Stepwise Edits to a 73-Residue Minibinder of Ribosomal Protein uS17

The most distinctive feature of the site studied here was a single tryptophan, set on a strand-rich surface otherwise crowded with arginine and lysine. The target was the small ribosomal subunit protein uS17 from an unclassified member of the Acidobacteriota, and the binder was a small helical protein. All structures and all verdicts on binding below were computed, and no experiment stands behind them.

Target sequence: MADKASTGRHRPTRTGKVSSRSGNKTIVVEITRKVQHPLYKRYINQTKKFYAHDERDQCQVGDWVRIVETRPLSRLKRWRLQEILRHGSGNVAVEKSEKSQT
Starting binder sequence: PSYAEKRAFYRMNAVMFYNEFMEPDPGAKARARPLFDRMFDDFFAYAMRTGEVKSFDDFMDRFENMFVDAIRQ

The predicted pose of the binder on its target:
Amino acid sequence: MADKASTGRHRPTRTGKVSSRSGNKTIVVEITRKVQHPLYKRYINQTKKFYAHDERDQCQVGDWVRIVETRPLSRLKRWRLQEILRHGSGNVAVEKSEKSQT
Amino acid sequence: PSYAEKRAFYRMNAVMFYNEFMEPDPGAKARARPLFDRMFDDFFAYAMRTGEVKSFDDFMDRFENMFVDAIRQ
């Protein structure tokens, strides 16, 4: 029966914000969830970092991206950029650069 | 946990995502809120009714993708 067909995703995806660029063609994507502490039953924020490959160096810090799980590309890099969902503010770093080009 | 307690937990996380994702454009955020609310209620009810959503993380992954796709056109 068509309704009983497995339609689950084989490749997990995650949506998160690029928090930094880590070396060449690697982005750090942060995902924050509120989770219940198992001992105290209170909600706490848990931030997880995911290292993803950005082959074309398209992402900037602050961008929202969709990453997909892939075979390990290195010890930490198990994800790759699938899609940039929304650009963040691109001009925050300009002020930090103090108007110098380099 | 009750249905209402579970809904509150799921919704708290969904709203946190919505707030952060829509933050750069407050006007678009305000205009998208009714869609967000409807999509959350519909998908949460589906998830609770059917059991097809396997975990909280699975719910968030699928919901975030659905919402983003809906607002991007």
């Amino acid at each position: 029966m068509a309704d009983k067909a497995s339609t689950g995703r084989h490749r997990p995806t995650r949506t998160g914000k690029v928090s930094s660029r880590s070396g060449n063609k690697t982005i750090v994507v942060e995902i924050t969830r509120k989770v219940q502490h198992p001992l105290y039953k209170r909600y706490i924020n848990q931030t997880k970092k995911f290292y993803a490959h950005d082959e074309r160096d398209q992402c900037q810090v602050g961008d929202w991206v969709r990453i997909v799980e892939t075979r390990p590309l290195s010890r930490l890099k198990r994800w790759r950029l699938q899609e940039i969902l929304r650009h963040g503010s691109g001009n925050v770093a300009v002020e930090k650069s103090e108007k110098s080009q380099t | 946990p009750s249905y209402a307690e579970k809904r509150a937990f799921y919704r708290m996380n969904a709203v946190m995502f919505y707030n952060e994702f829509m933050e750069p454009d407050p006007g678009a955020k305000a205009r998208a809120r009714p869609l967000f609310d409807r999509m959350f209620d519909d998908f949460f009810a589906y998830a609770m009714r059917t059991g097809e959503v396997k975990s909280f993380d699975d719910f968030m992954d699928r919901f975030e993708n659905m919402f983003v796709d809906a607002i991007r056109q």

The tryptophan was target W64. In the starting model, binder residues F17, E20 and F21, all on helix 1, lay against it, and F21 also reached target L85 and R86. Further along the same helix, F9, M12, N13 and M16 covered target K34 and its neighbors V35, Y43, T32 and R33. Helix 3 supplied most of the charge: D61 paired with target R14, E64 with R33, D69 with R66, and R72 with E83. F56 and M60 rested on R33, V68 met L85, and N65 hydrogen-bonded to T13 and R66. Each step below was compared with the best design so far, called the baseline.

The first step combined F9Y + A28E. Binder F9, on helix 1, lay against target V35 and Y43, while A28, on helix 2, only grazed target R86. The predicted outcome of F9Y + A28E was a gain in binding to the target, and both edits were carried into the baseline. Y9 kept the contacts of the phenylalanine and added a hydrogen bond to the backbone of K34, and E28 formed a salt bridge with R86. A plausible reason is that each edit added a polar or charged partner without giving up an existing contact.

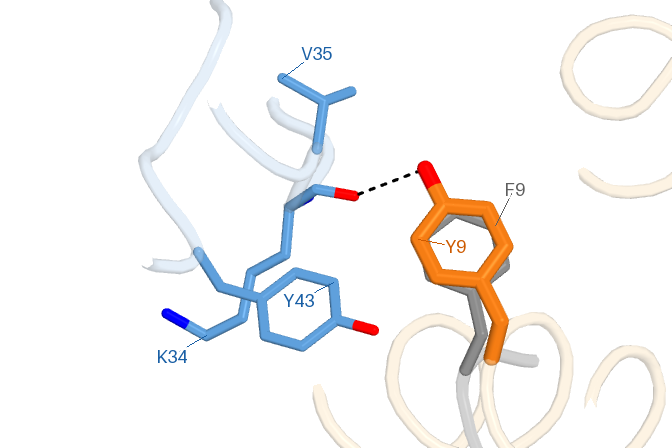
Close-up of F9Y with target residues K34, V35 and Y43; the old side chain is gray, the new one orange and the target blue. The close-ups each come from a single predicted structure, whose polar contacts are dashed; the description keeps to bonds found in a majority of the models.

The next step tested N13S + D69E. Binder N13, on helix 1, hydrogen-bonded to the backbone of target K34 and rested on that residue; D69, on helix 3, paired with target R66 but sat near the like-charged E83. With N13S + D69E evaluated, the resulting binder was predicted to be looser than the baseline, which stayed unchanged. Both new residues kept the contacts of the old ones, so these do not explain the result. Elsewhere, Y9 lost its hydrogen bond to the K34 backbone and P24 lost its contact with R86, which may have mattered.

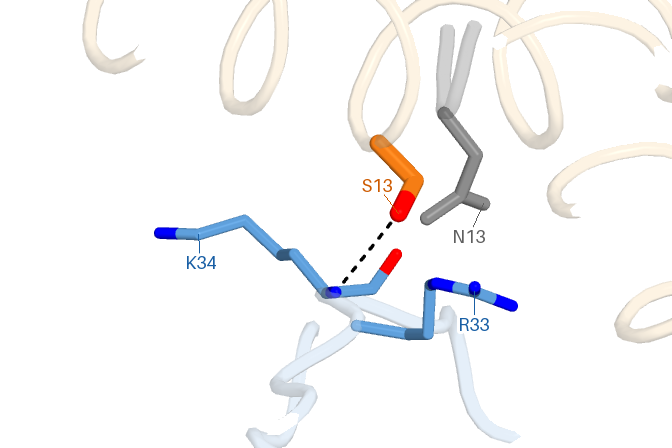
Close-up of N13S with target residues R33 and K34.

N13 was edited again in N13H + M22F. The asparagine held the K34 backbone as before, and M22, also on helix 1, made only slight contact with target R86. The interaction made by the N13H + M22F variant was predicted to lose a great deal of strength against the baseline, which was kept. The model did not settle on a reliable placement, so there were no new contacts to read. Histidine and phenylalanine are both bulkier than what they replaced, and poor fit is one possible cause.

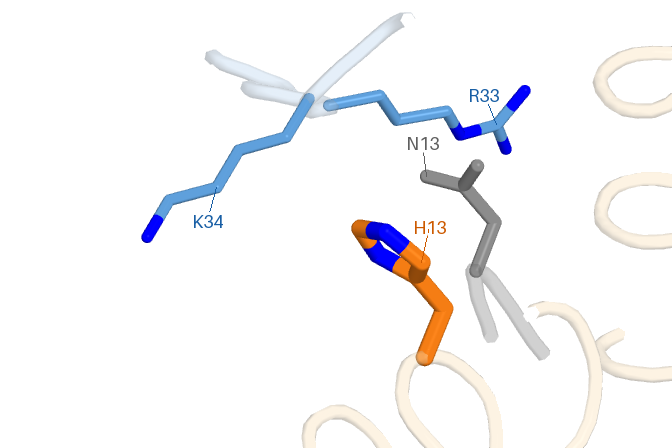
Close-up of N13H with target residues R33 and K34.

Three edits were then joined: E20A + D69S + R72E. E20 lightly touched target W64, D69 paired with target R66, and R72, at the end of helix 3, bridged target E83 while lying close to the like-charged R66. Making E20A + D69S + R72E in this binder was predicted to send binding to the target sharply down, and the baseline stood. No dependable pose emerged. The likely trouble was electrostatic, since D69S removed the partner of R66 and R72E put a negative charge near E83, but the edits were not separated.

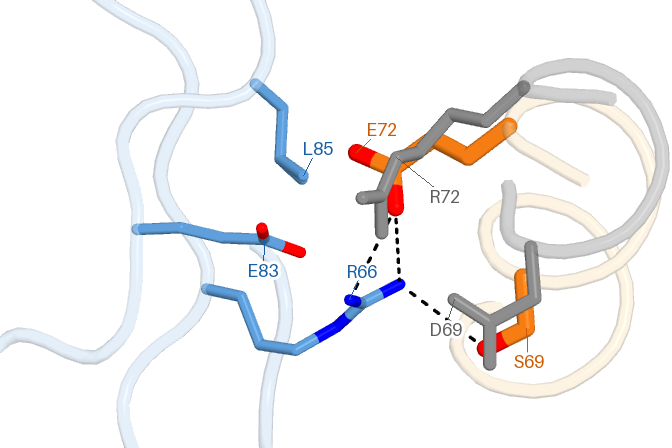
Close-up of R72E and D69S with target residues R66, E83 and L85.

The following step paired N13R + F56S. N13 again held the K34 backbone, and F56, on helix 3, lay against target R33. There was reason to expect that N13R + F56S made binding to the target far weaker, so neither edit was kept. The binder again had no trustworthy placement. Arginine brought a positive charge to a spot beside K34, and serine was too small to replace the phenylalanine ring; either change could have contributed.

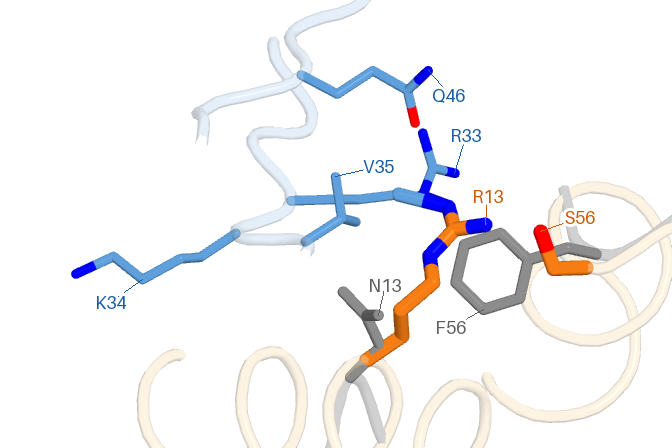
Close-up of N13R and F56S with target residues R33, K34, V35 and Q46.

Next came E64M + R72E. E64, on helix 3, formed a salt bridge with target R33, and R72 bridged target E83. With E64M + R72E applied, binding to the target was presumably reduced, and the baseline did not change. M64 made only faint contact with T15, while E72 found a new salt bridge with R86; P24 lost its contact with R86. One reading is that the new charge pair did not make up for the two that were lost, because methionine cannot pair with an arginine.

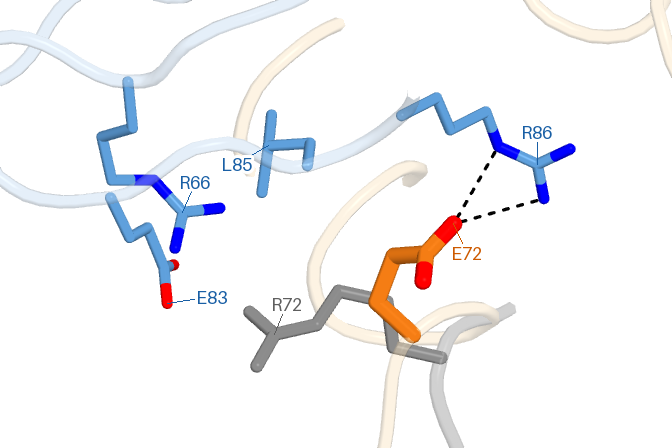
Close-up of R72E with target residues R66, E83, L85 and R86.

F56P + R72T followed. The phenylalanine rested on target R33, and the arginine bridged target E83. The predicted outcome of F56P + R72T was a loss of binding to the target, and the baseline was retained. Neither P56 nor T72 held a steady contact with the target, and P24 again came away from R86. Proline is poorly suited to the middle of a helix and threonine carries no charge, so both edits probably cost something.

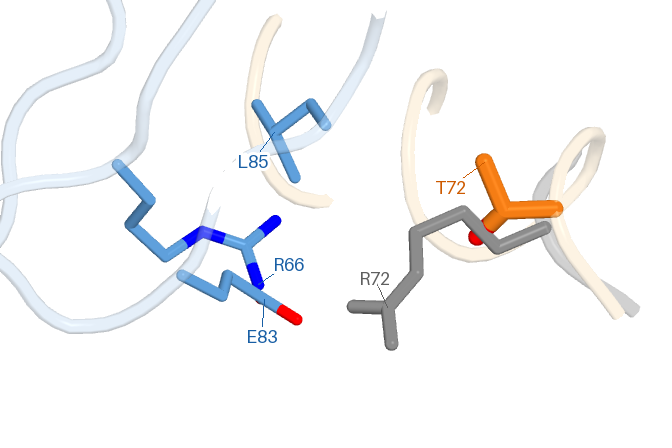
Close-up of R72T with target residues R66, E83 and L85.

A milder pair was F56Y + D57E. F56 lay against target R33, and its neighbor D57 came only marginally near target K48. With F56Y + D57E under evaluation, the resulting binder was predicted to be looser than the baseline, so neither edit was adopted. Y56 still rested on R33, and E57 had weak contact with both R33 and K48. These contacts were hardly poorer than before and do not explain the loss.

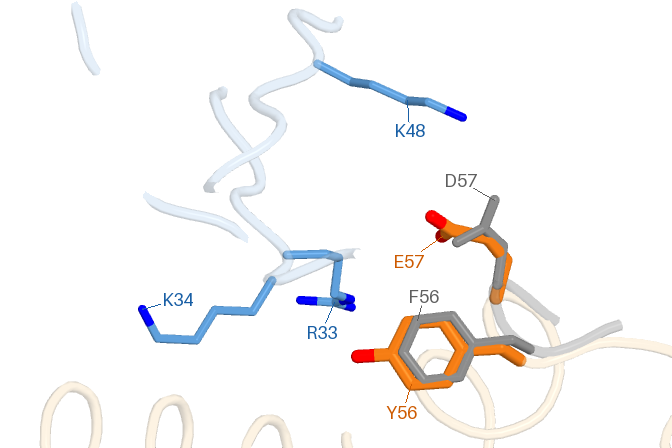
Close-up of F56Y and D57E with target residues R33, K34 and K48.

E64Y + V68E changed two helix 3 residues. E64 paired with target R33, and V68 sat against target L85. The interaction made by the E64Y + V68E variant was predicted to lose much of its strength against the baseline, which remained in place. The model gave no reliable arrangement of the two proteins. The probable problem was a double mismatch, with an uncharged ring in place of the partner of R33 and a charged side chain set against the greasy L85.

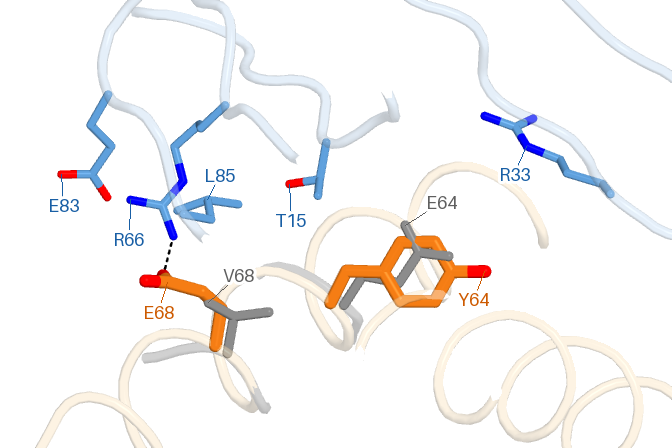
Close-up of V68E and E64Y with target residues T15, R33, R66, E83 and L85.

The next step brought N13D + E20G. N13 bonded to the K34 backbone, and E20 lightly touched target W64. If N13D + E20G were made in this binder, binding to the target was predicted to go down steeply, and the baseline was unaltered. There was again no settled pose. Glycine lacks a side chain and tends to loosen a helix, which may have contributed, though the effect of N13D could not be told apart.

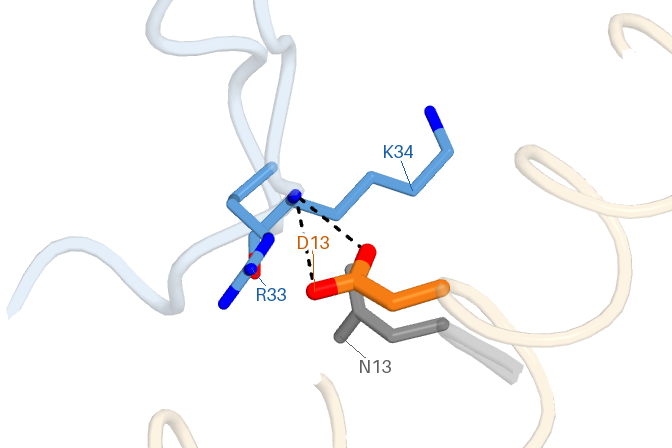
Close-up of N13D with target residues R33 and K34.

E20D + P24A + A32L reached beyond helix 1. E20 brushed target W64, P24, in the loop after that helix, lay against target R86, and A32, on helix 2, had no steady contact with the target. There was reason to expect that E20D + P24A + A32L made binding to the target much weaker, and none of the three was carried forward. The complex had no dependable placement, and nothing in the contacts showed which edit was responsible.

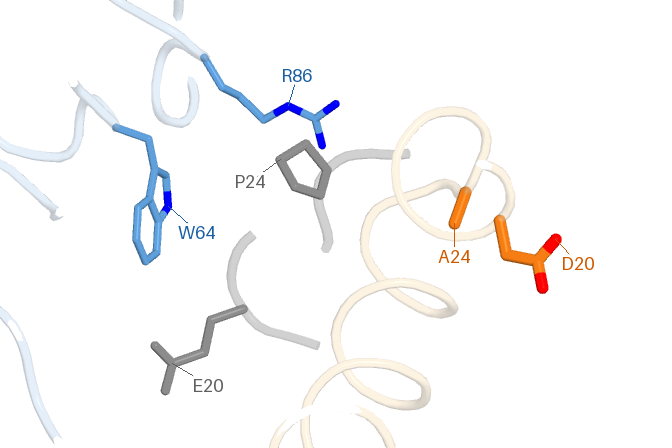
Close-up of P24A and E20D, laid onto the earlier design's pose, with target residues W64 and R86.

M16L + R72F was tried next. M16, on helix 1, rested on target R33 and K34, and R72 bridged target E83. With M16L + R72F applied, binding to the target was presumably reduced, and the baseline stood. L16 had only weak contact with T32 and K34, while F72 lay against L85. The phenylalanine gained a greasy contact but could not pair with E83, which may account for part of the loss.

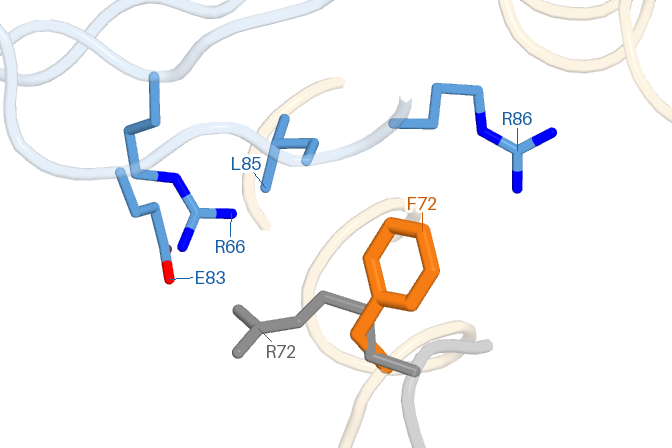
Close-up of R72F with target residues R66, E83, L85 and R86.

Another triple edit was E28W + M60Q + D61W. E28 paired with target R86, M60 rested on target R33, and D61 formed salt bridges with target R14 and R33. The predicted outcome of E28W + M60Q + D61W was a loss of binding to the target, and the baseline was kept. W28 still covered R86, Q60 stayed on R33, and W61 spread over R14, I31 and R33. E64 gained a hydrogen bond to T15 as N65 lost one. The loss of the E28 charge pair may have contributed, but the edits were not separated.

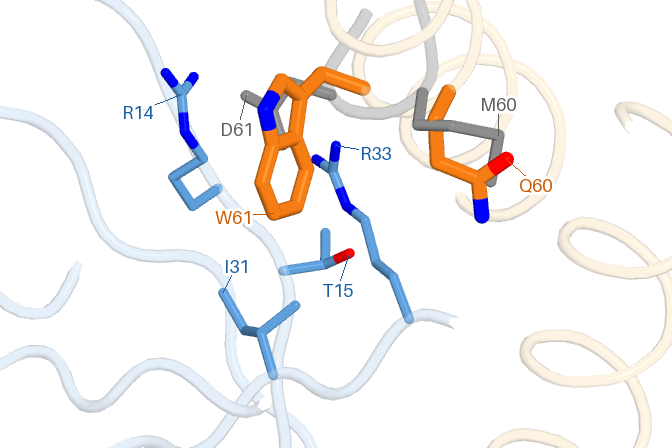
Close-up of D61W and M60Q with target residues R14, T15, I31 and R33.

Two acids on helix 3 were changed in D57E + D61Y. D57 had only slight contact with target K48, while D61 paired with target R14 and R33. With D57E + D61Y evaluated, the resulting binder was predicted to be a far tighter binder of the target than the baseline, and both edits became part of it. E57 formed a salt bridge with R33, Y61 lay over R14, and F17 gained contact with T15, while P24 left R86. A likely reason is that the longer glutamate reached R33 while the tyrosine ring suited the flat face of an arginine.

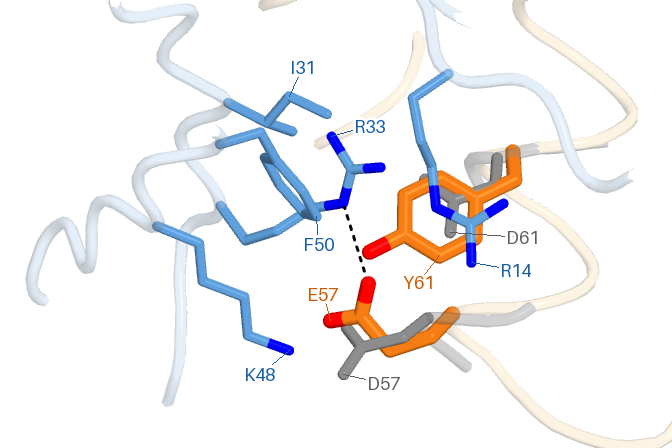
Close-up of D61Y and D57E with target residues R14, I31, R33, K48 and F50.

From this new baseline, F17L + E20D + E28V was tested. F17 lay against target T15 and W64, E20 also covered W64, and E28 paired with target R86. The interaction made by the F17L + E20D + E28V variant was predicted to lose strength heavily against the baseline, which was left as it was. No reliable pose was found. Leucine has no aromatic ring to set against W64 and valine has no charge for R86, so either may have done harm.

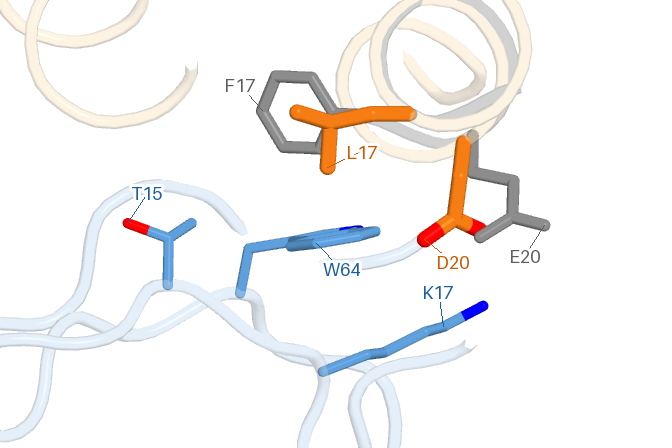
Close-up of F17L and E20D, laid onto the earlier design's pose, with target residues T15, K17 and W64.

The next pair was F21I + R72K. F21 touched target W64, L85 and R86 and made a backbone hydrogen bond to R86; R72 bridged target E83 and also lay against L85. Making F21I + R72K in this binder was predicted to send binding to the target down, and the baseline was unchanged. I21 kept W64, R86 and the backbone bond, and K72 kept its salt bridge, but both lost L85. E57 gained a salt bridge with K48. Weaker cover of L85 is a reasonable explanation.

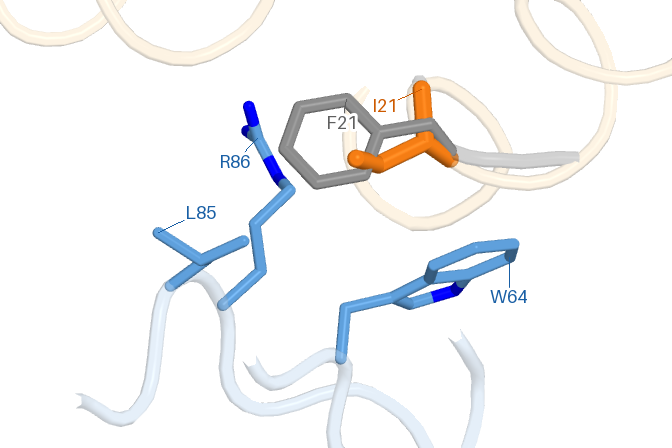
Close-up of F21I with target residues W64, L85 and R86.

P24K + E57Y came next. P24 now lay against target S89, and E57 paired with target R33. There was reason to expect that P24K + E57Y made binding to the target neither stronger nor weaker, and the baseline was kept. K24 bonded to the backbone of G88 and touched S89, while Y57 covered R33 and hydrogen-bonded to Q46. Against this, M16 lost T32 and F21 lost its backbone bond to R86. Gains and losses may simply have balanced.

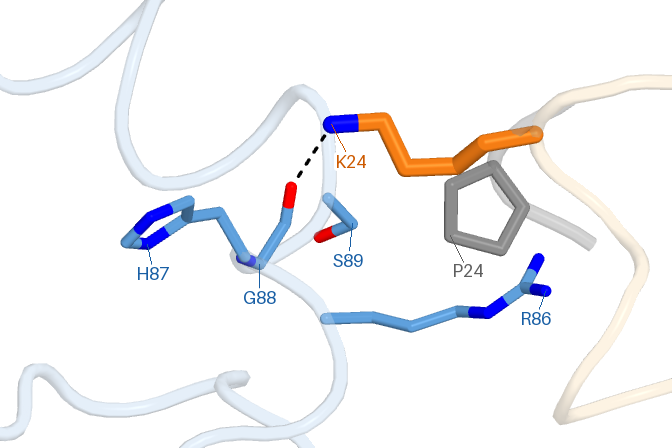
Close-up of P24K with target residues R86, H87, G88 and S89.

The step after that joined F17Y + E20D + E57D. F17 covered target T15 and W64, E20 lay against W64, and E57 paired with target R33. With F17Y + E20D + E57D applied, binding to the target was presumably enhanced, and all three edits entered the baseline. Y17 stayed on W64 and hydrogen-bonded to T15, D20 kept W64, and D57 paired with K48 instead of R33. Y61 also reached F50, and N65 exchanged a bond to T15 for one to the T13 backbone. The hydroxyl of Y17 probably helped, though no edit was tested alone.

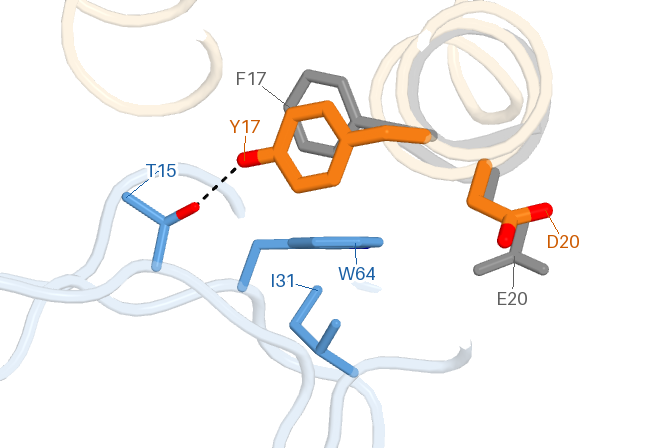
Close-up of F17Y and E20D with target residues T15, I31 and W64.

E64D + R72E was then tried. E64 paired with target R33, and R72 bridged target E83 and touched L85. The predicted outcome of E64D + R72E was a large loss of binding to the target, and the baseline was retained. The model offered no dependable pose. Aspartate is shorter than glutamate and may not have reached R33, while R72E again placed a negative charge near E83.

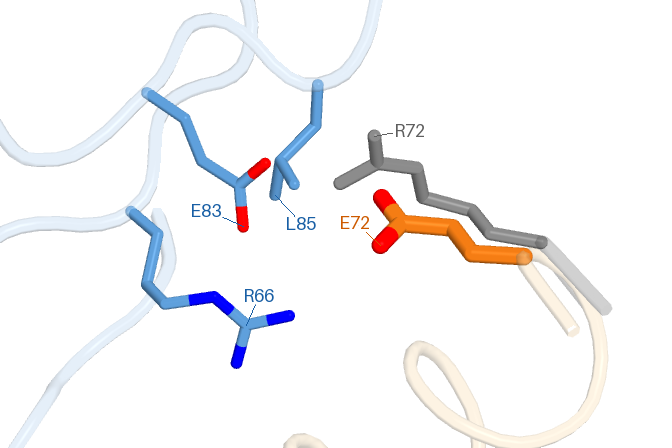
Close-up of R72E, laid onto the earlier design's pose, with target residues R66, E83 and L85.

That was the last step, and the best design overall was the baseline set by F17Y + E20D + E57D. It was predicted to bind far better than the starting design, from which it differed by F9Y, F17Y, E20D, A28E and D61Y; position 57 had returned to its original aspartate.

Final binder sequence: PSYAEKRAYYRMNAVMYYNDFMEPDPGEKARARPLFDRMFDDFFAYAMRTGEVKSFDDFMYRFENMFVDAIRQ

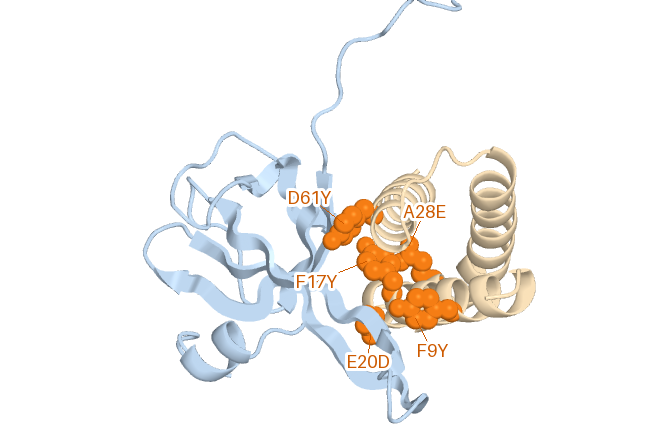
The whole final complex, with the target in pale blue, the binder in pale orange and the side chains that differ from the start as orange spheres.

Taken together, the predictions favored a binder that set aromatic rings against W64 and acids against the surrounding arginines. On helix 1, position 17 suited phenylalanine or tyrosine, and position 21 phenylalanine; leucine at 17 and isoleucine at 21 appeared only in weaker variants. Position 20 accepted either acid, whereas alanine and glycine there came with large losses. Over K34, the best design used tyrosine at 9, methionine at 16 and asparagine at 13. Serine, histidine, arginine and aspartate at 13 all accompanied losses.

On helix 3, the predictions favored phenylalanine at 56 and glutamate at 64 for R33, tyrosine at 61 for R14, valine at 68 for L85 and aspartate at 69 for R66. Arginine at 72 was best kept for E83 despite its closeness to R66, as glutamate, threonine, phenylalanine and lysine all did worse in company. Glutamate at 28 suited R86 better than tryptophan or valine did. Position 57 was more forgiving, and lysine at 24 cost nothing visible. The choices to avoid were a negative charge near E83 or L85, the loss of an acid facing R33, R66 or R86, and proline within helix 3. Because every step combined edits, these remain leanings for single positions, not proven effects.